# Shaping a nanobody against FixB

The target is the bacterial protein FixB: MAGSGHCRDPHRNPGASEQQRDLDKARLVVSVGRGIGSKENISLAEALCQTIGAELACSRPVAENEKWMEHERYVGISNLMLKPELYLAVGISGQIQHMVGANGAQTIFAINKDKNAPIFQYADFGIVGDALKILPALTAALAR

The starting nanobody, numbered sequentially along its chain: EVQLVESGGGLVQAGGSLRLSCVASGITLGNRFTAWYRQPPGNERDWVATIYNDEAVYADSVKGRFTVSRDNAKNTLYLQMNSLEPEDTATYYCWDRKKKIWGQGTLVTVSS

In silico complex, binder last:
């Protein structure tokens, strides 16, 4: 009579989403560069993504040099060329090789601590400041 | 009113060359982020080349054959296209990032 054991319900393990987000079709993209500071700090961008329904992308150095994110997520001339309604660039310097991948965005919004970062010459809007303070504030403000 | 007007398209045999022009009015091109795109018949618009602060980058399919340049005295962006192939057949558009405007396009047809 034994044969029914306890097994874990796969639907109780929420670590992976059943719906994979698709960067190529995303309306809202949050993209992180080395300016996010560490792999651990990417969680701040992930929290914002979850709050507003955005997809997470990154710069090539984040994917290839730092290996903080998957190669498939980096934006630029040699990989993703996106057309979102909003591209929120966090800690991205704005090298031309990156920016040709974001040029299709309707709105580019930049957050960077360096007021002289080239990204501010591309962006439609920008905040000069610490991403580690700005991202949680944005997440809280937009959680309504 | 801001306008971009492309010209210089036409019919050319494979291996040939063309020089496209994009004349801007209502803005000064200067060091702006401006780009060339192309739309092959029945397809989406594809990025070709970008110039910004005298730095230029190219799509892999045109690298080494196309050169983007700017003449600030004429407020004109150029695309020099050499070693043209039938796959280069498209309507070519110039694009200004800050104003988010396109030109009307100029048709390039490359015959084999």

Every structure and binding outcome here is a computed prediction, not a measurement.

## The binding loops around target Y122

Binder Y52, in CDR2, rests against the target's helical residues Q121 and Y122. Does Y52E leave binding increased, decreased or unchanged?

Result: Predicted binding is about unchanged. E52 trades the ring's packing for a hydrogen bond to target Y122, which suggests that the ring is dispensable. The starting design remains the running best.

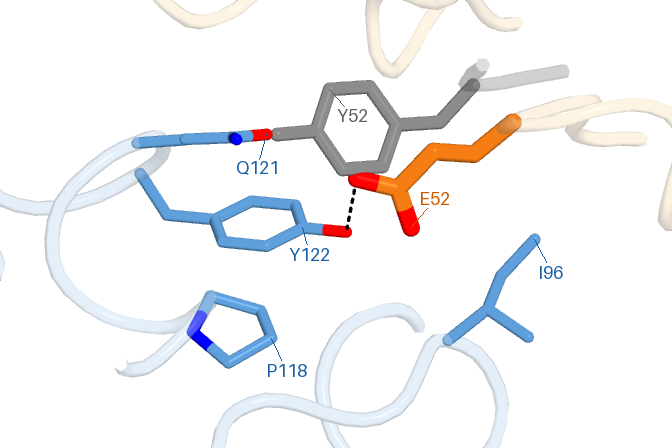
Y52E, with the old side chain in gray, the new one in orange, and target I96, P118, Q121 and Y122 in blue. Dashes in these pictures mark polar contacts in a single prediction; the description keeps to bonds found in a majority of the models.

Binder F33, in CDR1, lies against target M99, V100, N103 and Y122. Can we make F33I without worrying about losing binding?

Result: Yes, binding is predicted to improve. I33 settles against target Q121 and Y122. Binder R97 gains a hydrogen bond to the Y122 backbone, while binder Y37 loses its bond to target N103. The smaller, branched side chain may let the nanobody seat more comfortably by Y122. F33I is carried forward.

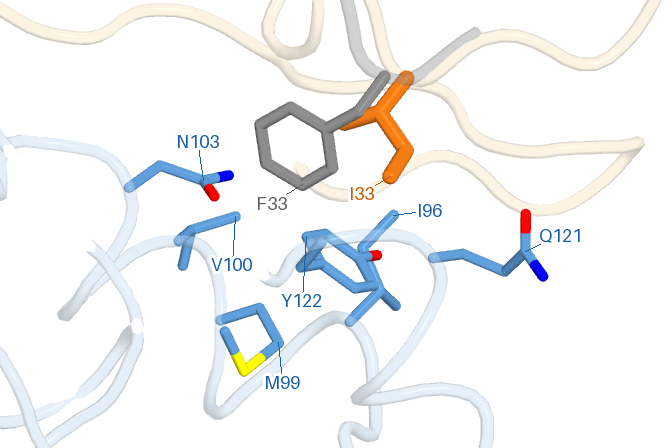
F33I among target M99, V100, N103, Q121 and Y122.

Binder R97, in CDR3, hydrogen-bonds to the target backbone at N103, A105 and Y122, leans on I108 and forms a salt bridge with D124. How does R97H compare with the running best?

Result: It is expected to underperform. H97 touches target Y122 and keeps that backbone bond, but arginine's other contacts disappear, as does the contact of binder W95 with target N103. Histidine, shorter and mostly neutral, probably cannot span this site or pair as well with D124. R97 stays.

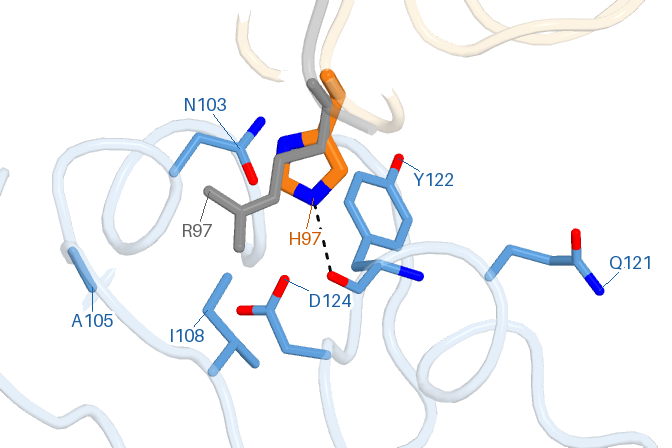
R97H beside target N103, A105, I108, Y122 and D124.

Back in CDR2, binder Y52 still lies on target Q121 and Y122. What impact does Y52A have on binding strength?

Result: Predicted binding strength increases. A52 only grazes target I96 and Y122, but its neighbour, binder N53, gains a hydrogen bond to target Q121. Removing bulk may let the loop settle in a way that the longer glutamate does not, although that swap was tested before F33I. Y52A joins F33I in the running best.

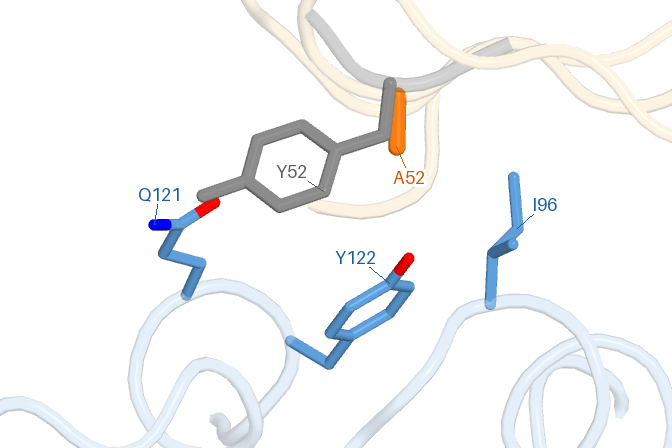
Y52A beside target I96, Q121 and Y122.

## CDR1, CDR2 and the target's helical surface

Binder T50, in CDR2, sits against the target's helical residues I96 and V100. What happens to affinity when T50I is introduced?

Result: Modelled affinity falls sharply. I50 touches target V100 and N103 but leaves I96, and binder K100 gains a hydrogen bond to the target's Q106 backbone. A hydrophobic patch might seem to invite isoleucine, yet the space may suit only something of threonine's size and shape. T50 stays.

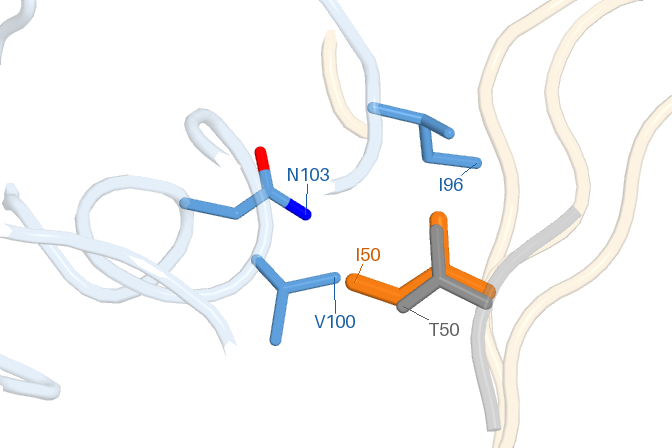
T50I with target I96, V100 and N103.

Binder I33 contacts target Q121 and Y122. With alanine now at binder position 52, does the reversal I33F increase binding, decrease it or leave it unchanged?

Result: Predicted binding is greatly decreased. The ring returns to target M99, V100, N103 and Y122, giving up Q121. Binder R97 adds packing against N103, and binder K100 bonds to the target's Q106 backbone. Isoleucine wins in both backgrounds, so fit probably matters more here than breadth of contact. I33 stays.

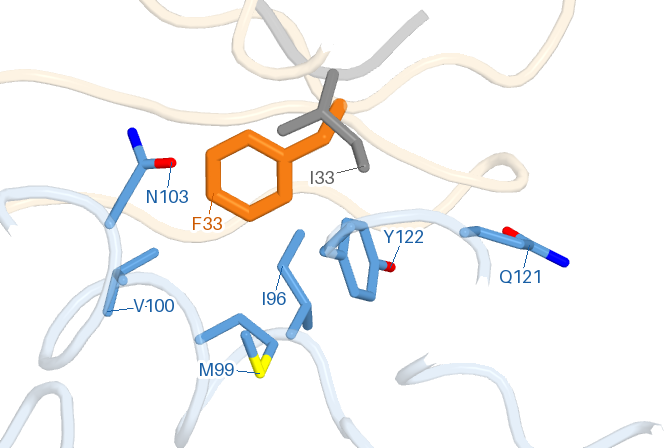
I33F among target M99, V100, N103, Q121 and Y122.

Binder R32, in CDR1, has no lasting target contact. In CDR2, N53 hydrogen-bonds to target Q121, and V57 touches target I77 and I96. Can we make R32H+N53R+V57A without losing binding?

Result: Yes, binding is expected to hold about steady. H32 finds no stable partner, R53 only brushes Q121, and A57 keeps just I96. Also lost are binder E44's salt bridge to target K83, binder T50's contact with I96 and binder E55's hydrogen bond to target Q97. The contacts do not explain why this costs so little. The running best is unchanged.

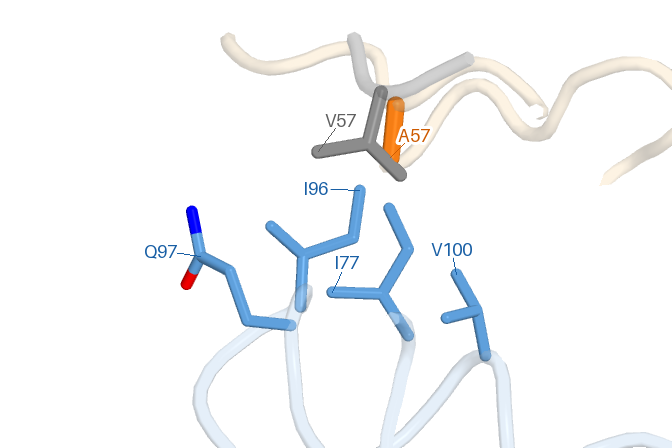
The V57A swap with target I77, I96, Q97 and V100.

## CDR3 and the site around target D124

In the binder's CDR3, W95 rests on target N103, while R97 and K100 both form salt bridges with target D124. How does W95S+R97Q+K100E compare with the running best?

Result: It is predicted to underperform badly and is dropped. The mutant cannot be placed reliably on the target, so its contacts are unknown. Removing positive charges and adding a negative one near D124 is a plausible cause, but the effects of these swaps cannot be separated.

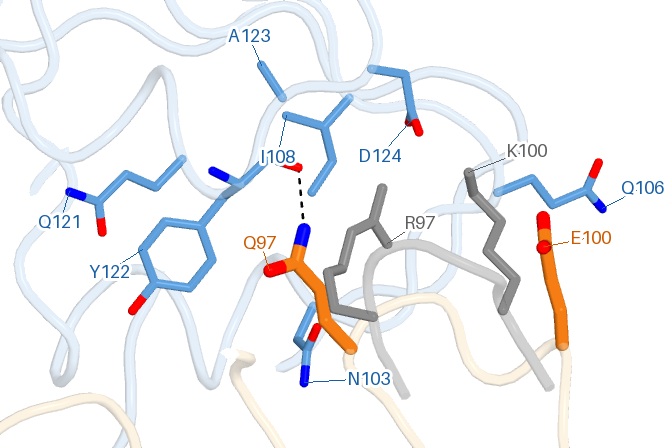
R97Q and K100E with target N103, Q106, I108, Y122 and D124.

Besides its polar bonds, binder R97 touches the hydrophobic I108 on a target strand. What does R97F do to binding strength?

Result: Computed binding strength decreases steeply, and no dependable bound arrangement emerges. A phenyl ring could in principle lie against I108, but it offers neither hydrogen bond donors nor a charge, which probably accounts for the loss. R97 stays.

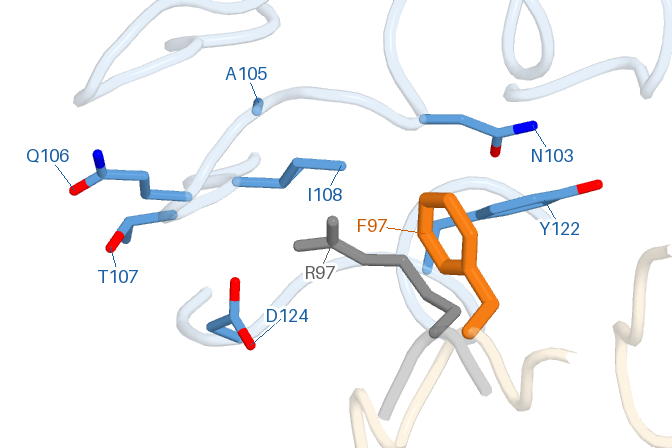
R97F with target N103, A105, I108, Y122 and D124.

Binder R97 reaches the target backbone and D124 with a long, flexible side chain, and methionine is long and flexible too. What happens to affinity with R97M?

Result: Predicted affinity falls a long way, again with no trustworthy placement on the target. Taken with histidine and phenylalanine, this suggests that the site needs arginine's charged, hydrogen-bonding tip as well as its reach. The swap is discarded.

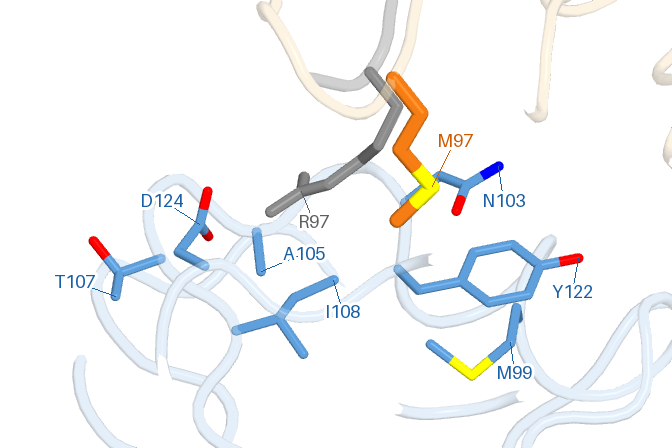
R97M with target N103, A105, T107, I108, Y122 and D124.

## Across the interface, from target I96 to D124

Binder T50 meets target I96 and V100, and serine would keep its hydroxyl while removing its methyl group. Is binding increased, decreased or unchanged by T50S?

Result: Modelled binding is strongly decreased. S50 makes only glancing contact with either residue. Since isoleucine also does poorly, threonine seems to fill a closely sized space, with its methyl supplying the packing. T50 stays.

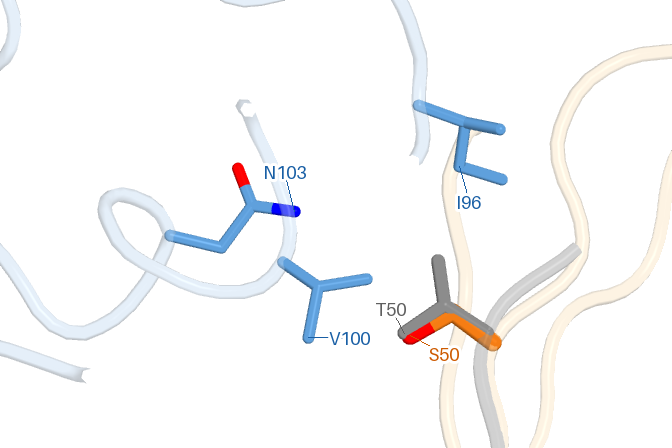
T50S with target I96, V100 and N103.

Binder R32 has no stable partner, I33 lies against target Q121 and Y122, and binder A52 skims target I96 and Y122. Can we make R32H+I33F+A52S without worrying about binding?

Result: No, binding is predicted to drop severely, and the mutant is set aside. H32 touches and hydrogen-bonds to Q121, S52 meets I96 and bonds to Y122, and F33 resumes its earlier contacts. Binder K100 gains the target's Q106 backbone, but binder W95 loses target N103 and binder R97 loses its Y122 bond. I33F is the likeliest culprit, since it causes a large drop alone.

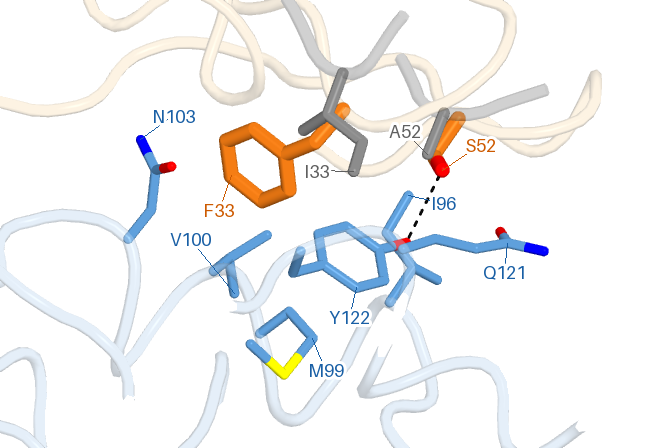
I33F and A52S among target I96, M99, V100, N103, Q121 and Y122.

Binder T50 touches target I96 and V100, binder W95 touches target N103, and binder R97 links the target backbone to D124. How does the all-aliphatic set T50I+W95L+R97V compare with the running best?

Result: It is expected to fall far short and is not kept. No convincing complex is found, so there are no new contacts to read. T50I is already damaging alone, and valine lacks arginine's reach and charge, so both may contribute. The part played by W95L is unknown.

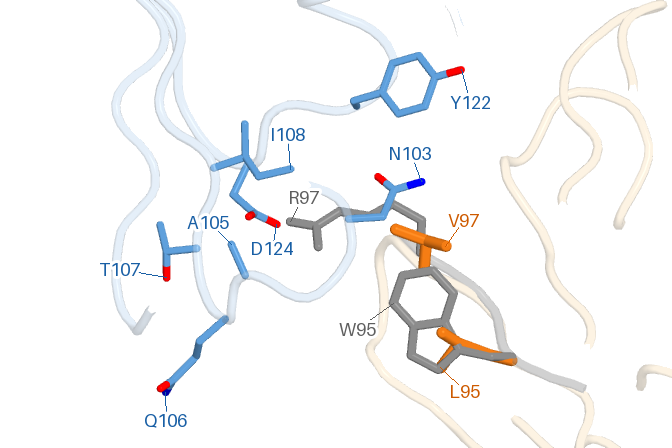
R97V and W95L, with the mutant laid onto the earlier design's pose, near target N103, I108, Y122 and D124.

Binder N53 bonds to target Q121, while binder W95 and R97 engage the target around N103 and D124. What impact does N53T+W95D+R97Q have on binding strength?

Result: Predicted binding strength decreases greatly, and how the mutant would sit is uncertain. Glutamine can donate hydrogen bonds but cannot form a salt bridge, and D95 brings negative charge toward an acidic site. Either could matter, though no swap is isolated here. None is carried forward.

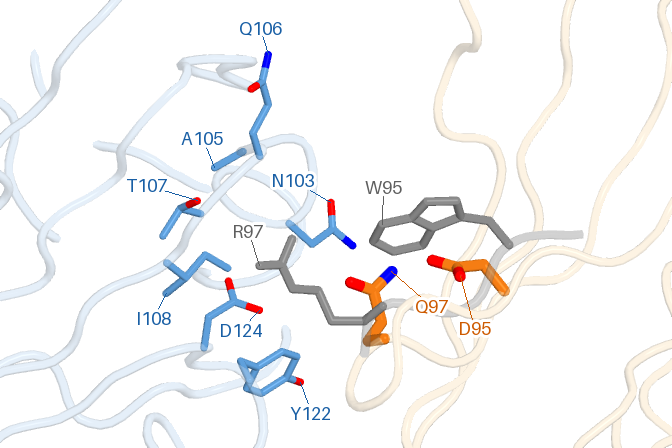
R97Q and W95D with target N103, A105, I108, Y122 and D124.

Within the binder's CDR2, N53 bonds to target Q121, A56 has no regular target contact, and V57 touches target I77 and I96. What happens to affinity when N53G+A56T+V57A is introduced?

Result: Predicted affinity rises. G53 makes no lasting contact, T56 lightly brushes I96, and A57 keeps I96 but not I77. Binder E55 also loses its hydrogen bond to target Q97. These contacts do not explain the gain. Glycine may let the loop relax, but no single swap can take the credit. All three enter the running best.

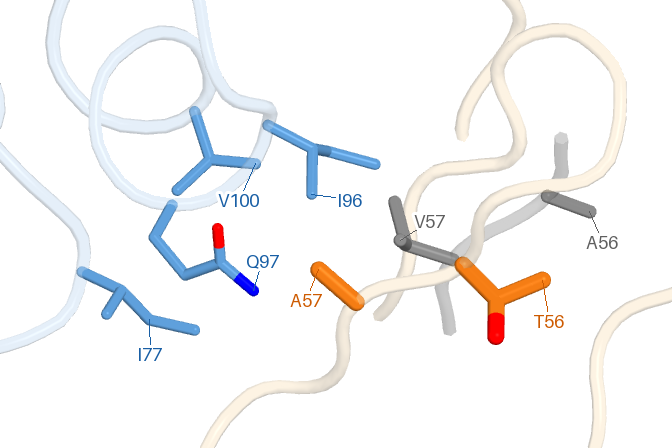
V57A and A56T with target I77, I96, Q97 and V100.

## The whole interface

The best design overall carries F33I+Y52A+N53G+A56T+V57A. It is predicted to bind far better than the starting nanobody, and its interface is modelled with confidence.

Its sequence is: EVQLVESGGGLVQAGGSLRLSCVASGITLGNRITAWYRQPPGNERDWVATIAGDETAYADSVKGRFTVSRDNAKNTLYLQMNSLEPEDTATYYCWDRKKKIWGQGTLVTVSS

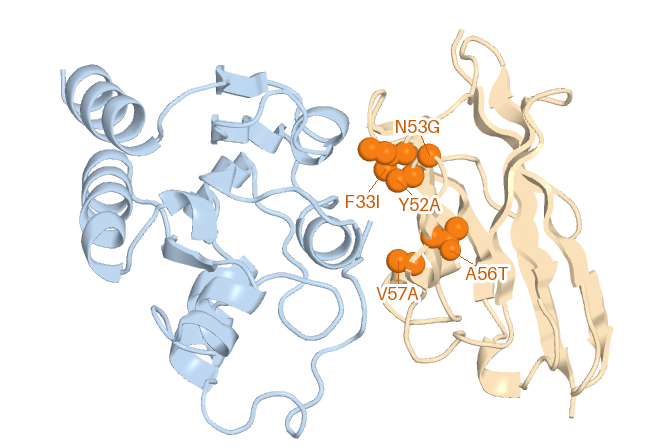
The final complex, with FixB in pale blue, the nanobody in pale orange and the side chains that differ from the start as orange spheres.

So what does FixB want from a binder? The predictions favor arginine at binder position 97, where it bonds to the target backbone at N103, A105 and Y122, lies on I108 and pairs with D124. Binder K100 shares D124 and binder W95 covers N103, though neither is tested alone.

On the target's helical surface, the predictions favor modest, well-fitted side chains: isoleucine at binder position 33 against Q121 and Y122, threonine at 50 against I96, and alanine at 52. Binder G53, T56 and A57 are favored as a set, with A57 joining binder E55 on target I96. In the binder's framework, which no swap tests, W47 lies across target I77, M81 and V100, and E44 hydrogen-bonds to target S4.

The predictions argue against replacing binder R97, restoring phenylalanine at 33, or moving 50 to the larger isoleucine or smaller serine. More tentatively, they discourage acidic residues in CDR3 near target D124. They also warn against collecting contacts for their own sake, since mutants here can gain hydrogen bonds and fare worse, or shed them and fare better.